Nanobody design against a CopG-family ribbon-helix-helix protein

A lone tryptophan marks the binding site on this target, a CopG-family ribbon-helix-helix protein from Hyphomicrobiales. It lies in a mostly helical patch that mixes charged and aliphatic side chains. The binder is a 116-residue nanobody. Every verdict on binding here comes from a predicted score for the interface, and the structures too are computed rather than measured.

Target sequence: MTKQTKTVHKKSRGRPAGVKFGETIPARFEPGTVADLDKWAATHSVSRSEAIRRLVEIGLKVKK

Starting nanobody: EVQLQASGGGLVQAGGSLRLSCAASRSISDDLYLGWYRQAPGKQRELVASILITGSISYPDSVKGRFAISRDNAENTVYLQMNSLKPEDTAVYYCNTEDENFEVFWGQGTQVTVSS

Folding the sequences together gives this model.
Amino acid sequence: MTKQTKTVHKKSRGRPAGVKFGETIPARFEPGTVADLDKWAATHSVSRSEAIRRLVEIGLKVKK
Amino acid sequence: EVQLQASGGGLVQAGGSLRLSCAASRSISDDLYLGWYRQAPGKQRELVASILITGSISYPDSVKGRFAISRDNAENTVYLQMNSLKPEDTAVYYCNTEDENFEVFWGQGTQVTVSS
Repeated sequence: MTKQTKTVHKKSRGRPAGVKFGETIPARFEPGTVADLDKWAATHSVSRSEAIRRLVEIGLKVKK
Repeated sequence: EVQLQASGGGLVQAGGSLRLSCAASRSISDDLYLGWYRQAPGKQRELVASILITGSISYPDSVKGRFAISRDNAENTVYLQMNSLKPEDTAVYYCNTEDENFEVFWGQGTQVTVSS
């Protein structure tokens, strides 16, 4: 890890060219909600990020 | 509150195909989630296909393009079409569903063995 990283530390801006679509959306969750997300993720064998994506999709389209 | 019966497993040569069925004891058209999983000896269970109530379908890269999940709501059945099978697909396959109350139900497994 020598000198290369000292000069520039820029976060990626904009989308990478041509390959993938989607936006990163930062959000803060209460610790209890995070625990529930992690439980759901474990049950369904997916990552936390994937659990969030699936649960948001369900929540936006399912009507009670 | 649902019974799931997975079937269709068996022995198949590499490159072959199998179709698994998961028959539910009630309508599953309103369930939030339908999934297929597999577990090989000594390994953790992994997701191989899922359908959300929205219709969205997902596969991990290890099976994408080879496996296809589908459903027949009139017969309360979920299917997993497995093509271009490889020895590393050998596992017990399970189906599950999550109902509108977020309760998860699992079927018994069906063995798939792929010989080289």

Numbering is sequential along each chain, with no antibody scheme applied. In the starting model, the nanobody's CDR2 faces target Arg54, Glu57, Ile58, Lys61 and Val62. CDR1 reaches target His44 and Ile58, CDR3 meets Trp40, Thr43 and His44, and framework Tyr37 lies against target His44 and Ser45. Each candidate is made by editing the incumbent, the best nanobody so far, and is compared with it.

1. Two CDR2 edits take threonine 54 to asparagine and serine 58 to glutamine. Thr54 hydrogen-bonds to target Glu57 and rests against both it and Lys61, while Ser58 only grazes target Arg54. The candidate is inferior by the score, and both edits are dropped. It has no reliable pose. Asparagine can donate a hydrogen bond but lacks threonine's branched shape, which may matter, although either edit could be responsible.

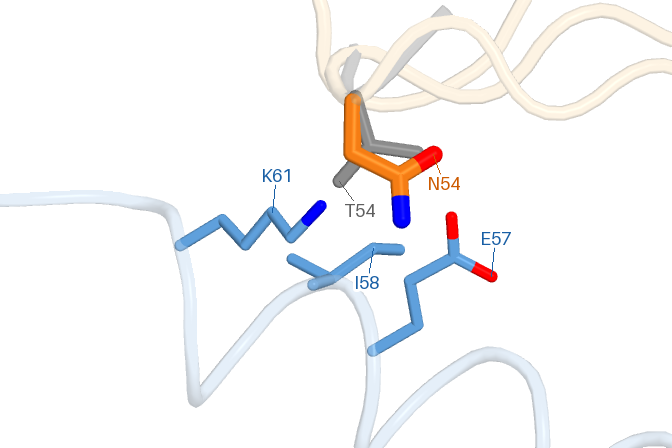
Threonine 54 to asparagine, overlaid on the earlier pose near target Glu57, Ile58 and Lys61, with the old side chain gray, the new one orange and target residues blue. Dashes in these pictures mark polar contacts in a single prediction; a bond that most other predictions lack is treated as absent in the text.

2. Serine 56, another CDR2 hydrogen-bond partner of target Glu57, is changed to tyrosine. By the score the result is inferior, so serine stays. The model cannot place this candidate with confidence. Tyrosine carries its hydroxyl much farther from the backbone, probably too far to keep the same bond.

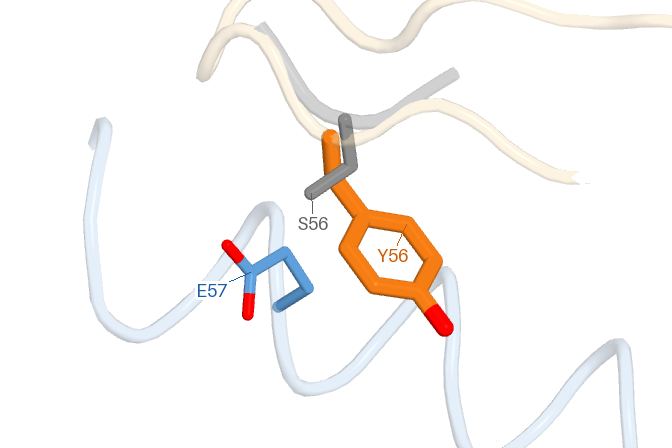
Serine 56 to tyrosine, beside target Glu57.

3. This candidate combines serine 50 to tryptophan with leucine 52 to threonine, both in CDR2. Ser50 hydrogen-bonds to target Arg54, and Leu52 lies against Arg54 and Glu57. The pair proves inferior by the score and is discarded. Its pose is uncertain. The large indole may fit poorly, or threonine may offer too little nonpolar surface.

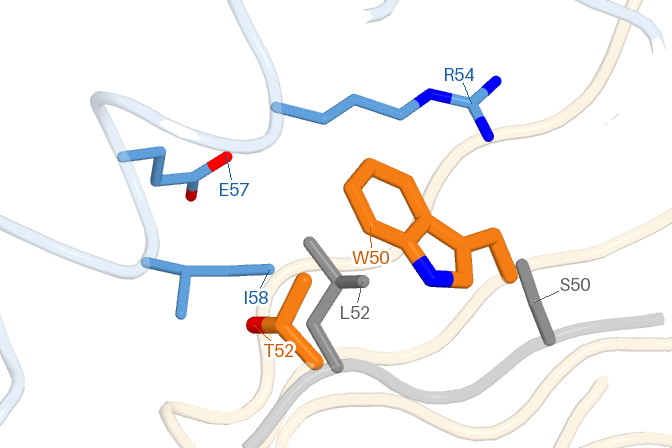
Serine 50 to tryptophan and leucine 52 to threonine, with target Arg54, Glu57 and Ile58.

4. The edit is serine 58 to leucine, at a position that just brushes target Arg54. The score is essentially level, and the incumbent stands. No dependable pose shows where the leucine goes, but the position seems peripheral enough to accept a nonpolar side chain without benefiting from it.

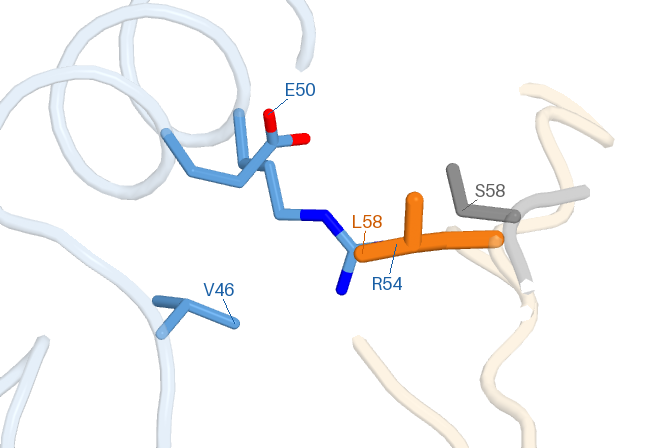
Serine 58 to leucine, near target Val46, Glu50 and Arg54.

5. Tyrosine 33 to asparagine in CDR1 is paired with serine 50 to tyrosine. The Tyr33 ring sits against target His44, and Ser50 bonds to target Arg54. The score marks the candidate as inferior, and it is set aside. It has no settled binding geometry. Losing the ring against His44 is a plausible cost, but this comparison cannot separate the two edits.

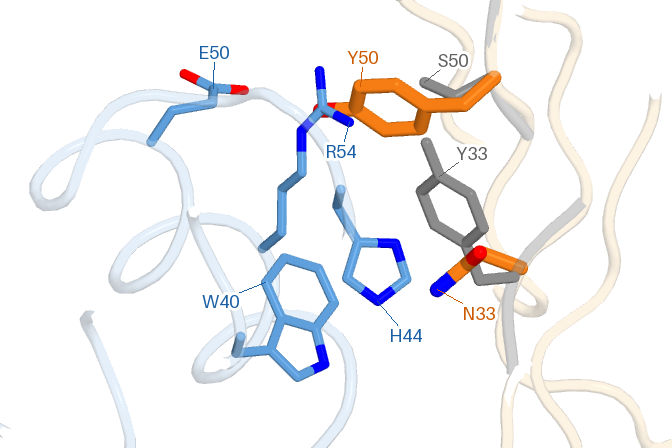
Tyrosine 33 to asparagine and serine 50 to tyrosine, overlaid on the earlier pose with target Trp40, His44, Glu50 and Arg54.

6. In CDR1, leucine 34 is changed to glutamine. The leucine makes no consistent contact with the target. Candidate and incumbent are comparable by the score, so leucine is retained. Glutamine also stays out of contact, which probably explains the indifference.

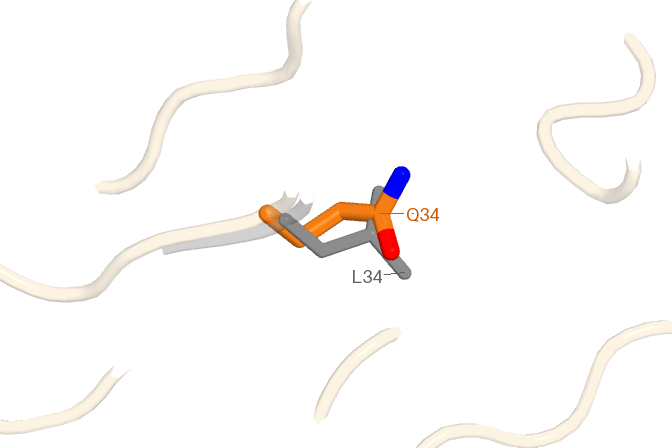
Leucine 34 to glutamine, with no target residue close enough to draw.

7. A single edit takes leucine 52 to glutamine, where the leucine leans on target Arg54 and Glu57. This is inferior by the score and is not kept. The pose is unresolved. Although both target residues are charged, their side chains have hydrocarbon stems, which likely suit a nonpolar neighbor better than an amide.

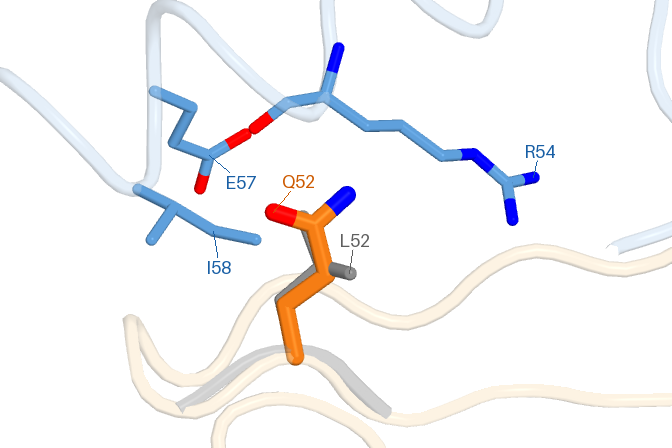
Leucine 52 to glutamine, overlaid on the earlier pose with target Arg54, Glu57 and Ile58.

8. Leucine 52 to aspartate comes with serine 58 to tryptophan. Leu52 covers part of target Arg54 and Glu57, and Ser58 is at the fringe of Arg54. The incumbent stays, as the candidate is inferior by the score. No trustworthy pose emerges. Aspartate would remove nonpolar surface and put a negative charge near Glu57, though the bulky tryptophan may share the blame.

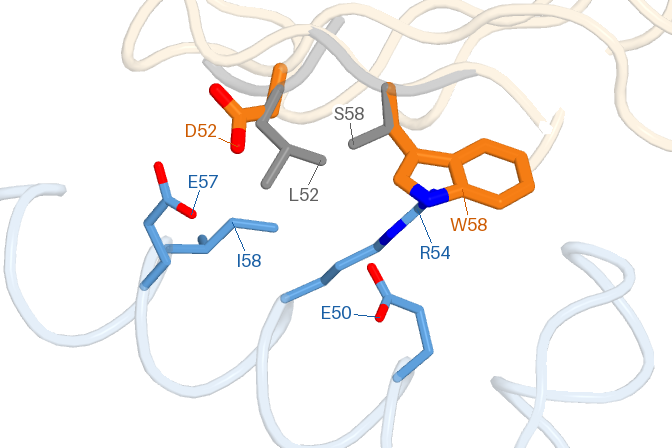
Leucine 52 to aspartate and serine 58 to tryptophan, overlaid on the earlier pose with target Glu50, Arg54, Glu57 and Ile58.

9. In CDR3, the edits are glutamate 98 to threonine and valine 104 to leucine. Glu98 hydrogen-bonds to target Trp40 and His44, and Val104 rests on target Thr43. Together they are inferior by the score, and neither is adopted. The placement is doubtful. Threonine gives up a carboxylate that can accept bonds from both rings' NH groups, while leucine may crowd Thr43.

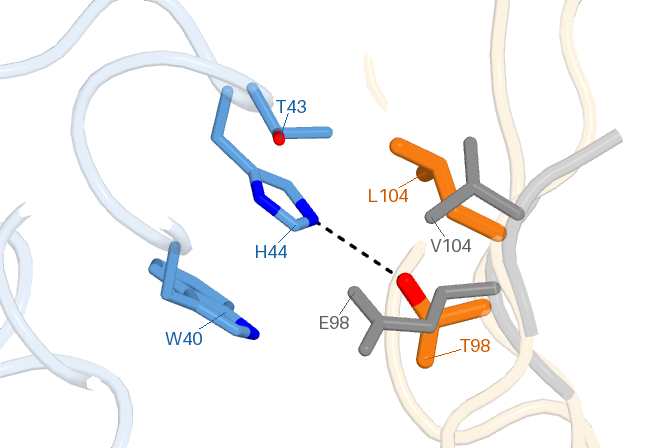
Glutamate 98 to threonine and valine 104 to leucine, with target Trp40, Thr43 and His44.

10. Tyrosine 33, whose ring meets target His44, is changed to tryptophan. The candidate is superior by the score and becomes the incumbent. Trp33 keeps the His44 contact and also reaches target Trp40 and Arg54. The broader ring probably helps by spanning residues from both helical stretches of the site.

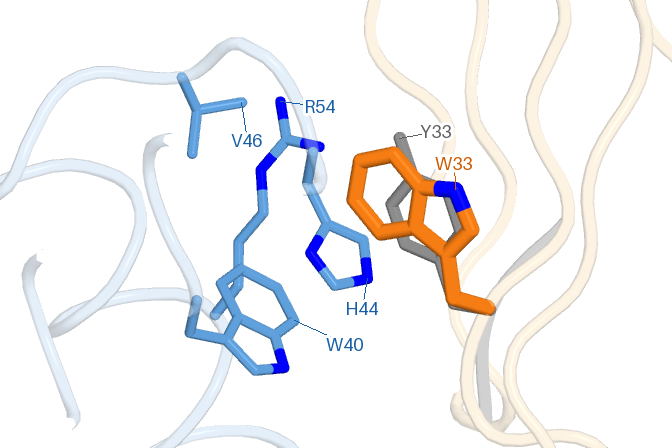
Tyrosine 33 to tryptophan, among target Trp40, His44, Val46 and Arg54.

11. Leucine 52 to lysine is combined with threonine 54 to histidine. In this incumbent, Leu52 touches target Arg54, while Thr54 bonds to target Glu57 and lies against it and Lys61. By the score the candidate is far inferior, and it is rejected. It lacks a credible pose. Lysine would bring positive charge close to Arg54, and histidine removes the hydroxyl that serves Glu57, so both may contribute.

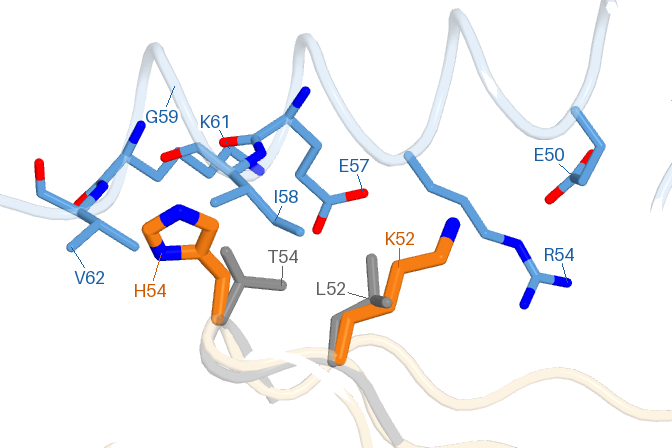
Leucine 52 to lysine and threonine 54 to histidine, overlaid on the earlier pose with target residues including Arg54, Glu57, Ile58 and Lys61.

12. Serine 50 to tyrosine is now made alone, with Trp33 in place. The serine hydrogen-bonds to target Arg54. This candidate comes out superior by the score, and Tyr50 is carried forward. Tyrosine bonds to target Glu50 and lies against both Glu50 and Arg54, while the nanobody's Trp33 loses its Arg54 contact. A ring tipped with a hydroxyl appears to suit this charged pair. The result suggests that candidate 5 suffered from its asparagine, or that Tyr50 needs an aromatic neighbor at 33.

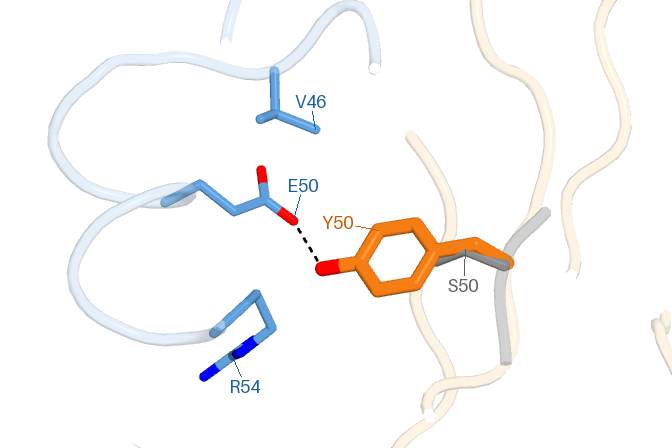
Serine 50 to tyrosine, with target Val46, Glu50 and Arg54.

13. The edits are leucine 52 to isoleucine and glutamate 98 to aspartate. Leu52 now contacts target Arg54 and Ile58, and Glu98 bonds to target Trp40 and His44. Superior by the score, the candidate takes over with both edits. Ile52 sits against target Glu57 and Ile58. Asp98 bonds to and rests on His44 but has no bond to Trp40, and the nanobody's Phe102 gains a contact with target Leu55. Both edits preserve chemistry while altering shape, so a closer fit is plausible, but neither can be credited alone.

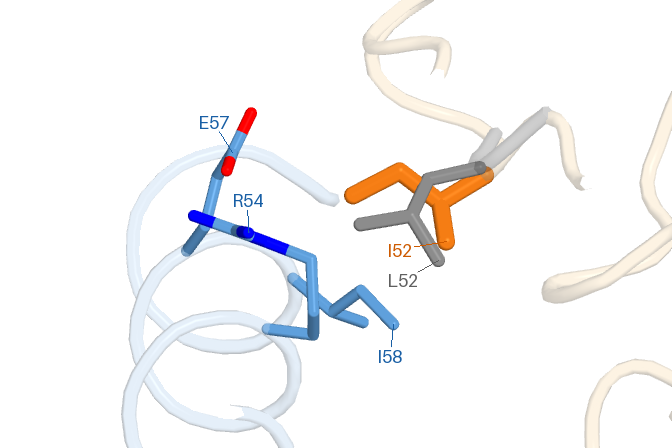
Leucine 52 to isoleucine, with target Arg54, Glu57 and Ile58.

14. Asparagine 101, a CDR3 residue with no persistent target contact, is changed to serine. The score is about even, and asparagine remains. Serine finds no steady partner either. Framework Tyr37 loses its contact with target Ser45, apparently at little cost.

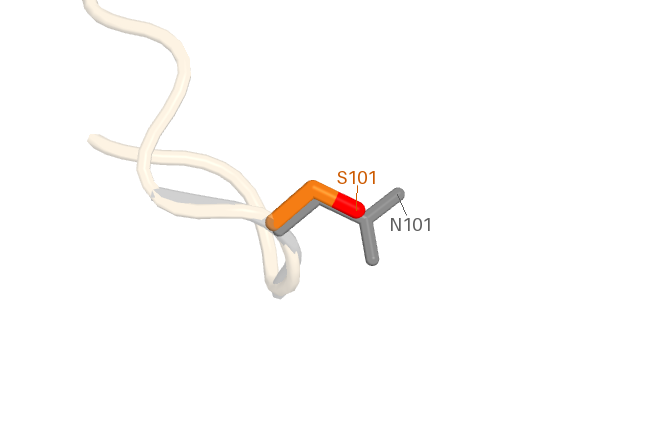
Asparagine 101 to serine, with no target residue within drawing range.

15. This candidate changes valine 104 to tyrosine, where the valine sits on target Thr43. It is far inferior by the score, so valine is kept. Tyrosine still touches Thr43, and the nanobody's Tyr37 loses target Ser45. That loss also occurs in candidate 14, so the contacts do not explain the drop. The ring may simply be too large here.

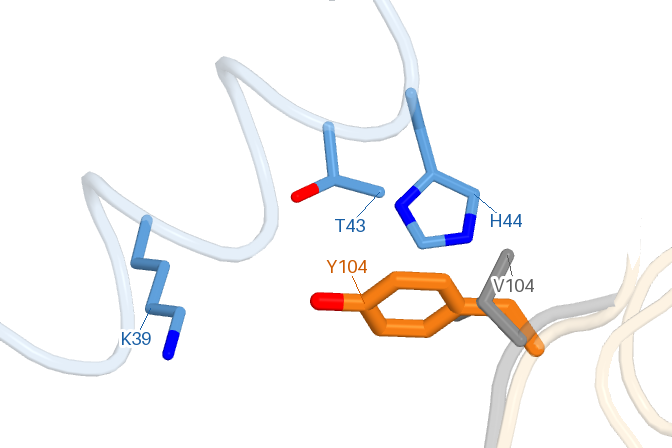
Valine 104 to tyrosine, near target Lys39, Thr43 and His44.

16. Phenylalanine 102 to valine accompanies valine 104 to isoleucine. Phe102 contacts target Leu55, and Val104 contacts target Thr43. The score rates the pair far inferior, and the incumbent is unchanged. The pose cannot be fixed with confidence. Valine may be too short to reach Leu55, and isoleucine again adds bulk at 104, but their effects are not separated.

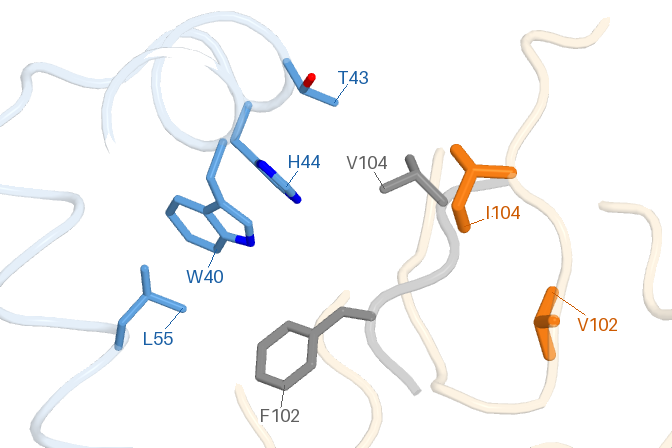
Phenylalanine 102 to valine and valine 104 to isoleucine, overlaid on the earlier pose with target Trp40, Thr43, His44 and Leu55.

17. Leucine 34 to phenylalanine is paired with glutamate 100 to arginine in CDR3. Leu34 has no stable target contact, and Glu100 only skims target Lys64. The candidate is superior by the score, and both edits are kept. Phe34 remains out of contact, and Arg100 likewise only skims Lys64. Elsewhere, the nanobody's Asp98 gains a hydrogen bond to target Trp40, and Tyr37 loses target Ser45. Charge pairing with Lys64 cannot explain the gain; an indirect adjustment of the loops is possible, from either edit.

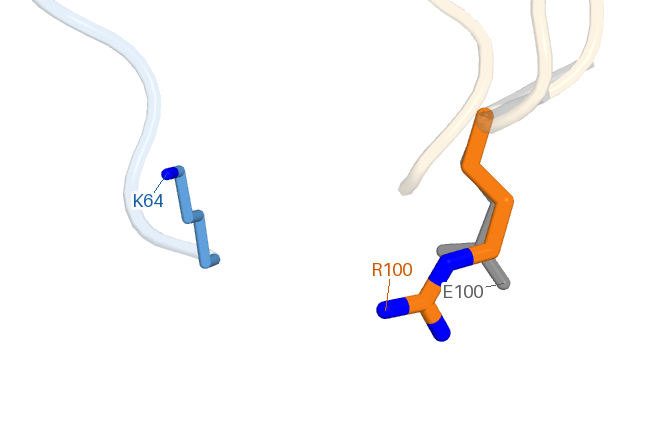
Glutamate 100 to arginine, beside target Lys64.

Candidate 17 is the best design overall and is far superior to the start by the score, although its predicted interface is only moderately confident. It carries Trp33, Phe34, Tyr50, Ile52, Asp98 and Arg100.

Final nanobody: EVQLQASGGGLVQAGGSLRLSCAASRSISDDLWFGWYRQAPGKQRELVAYIIITGSISYPDSVKGRFAISRDNAENTVYLQMNSLKPEDTAVYYCNTDDRNFEVFWGQGTQVTVSS

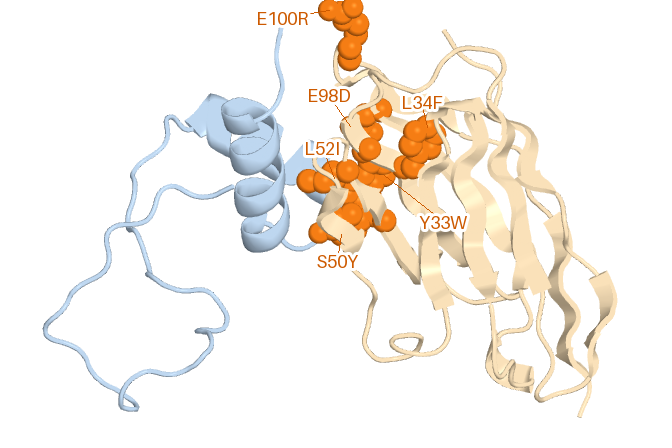
The whole final complex, with the target pale blue, the nanobody pale orange and the side chains that differ from the start as orange spheres.

The predictions favor aromatic residues at two nanobody positions, each supported by a single edit: tryptophan at 33, against target Trp40 and His44, and tyrosine at 50, against target Glu50 and Arg54. They also favor a carboxylate at 98 that bonds to target Trp40 and His44, with aspartate in the best design. Framework Tyr37 adds a bond to the His44 backbone, and Leu47 touches target Ser45.

Along target Arg54, Glu57 and Ile58, the preferred residue at nanobody position 52 is branched and nonpolar, with small hydroxyl side chains at 54 and 56 bonding to Glu57. Nanobody Leu32, Ile53 and Phe102 cover target Ile58, Val62 and Leu55 respectively, and a compact valine at 104 suits target Thr43.

The predictions argue against polar or charged residues at 52, a large ring at 56 and anything bulkier than valine at 104. With less certainty, because the evidence comes from paired edits, they also discourage losing the ring at 33 or 102, the threonine at 54 or the acid at 98.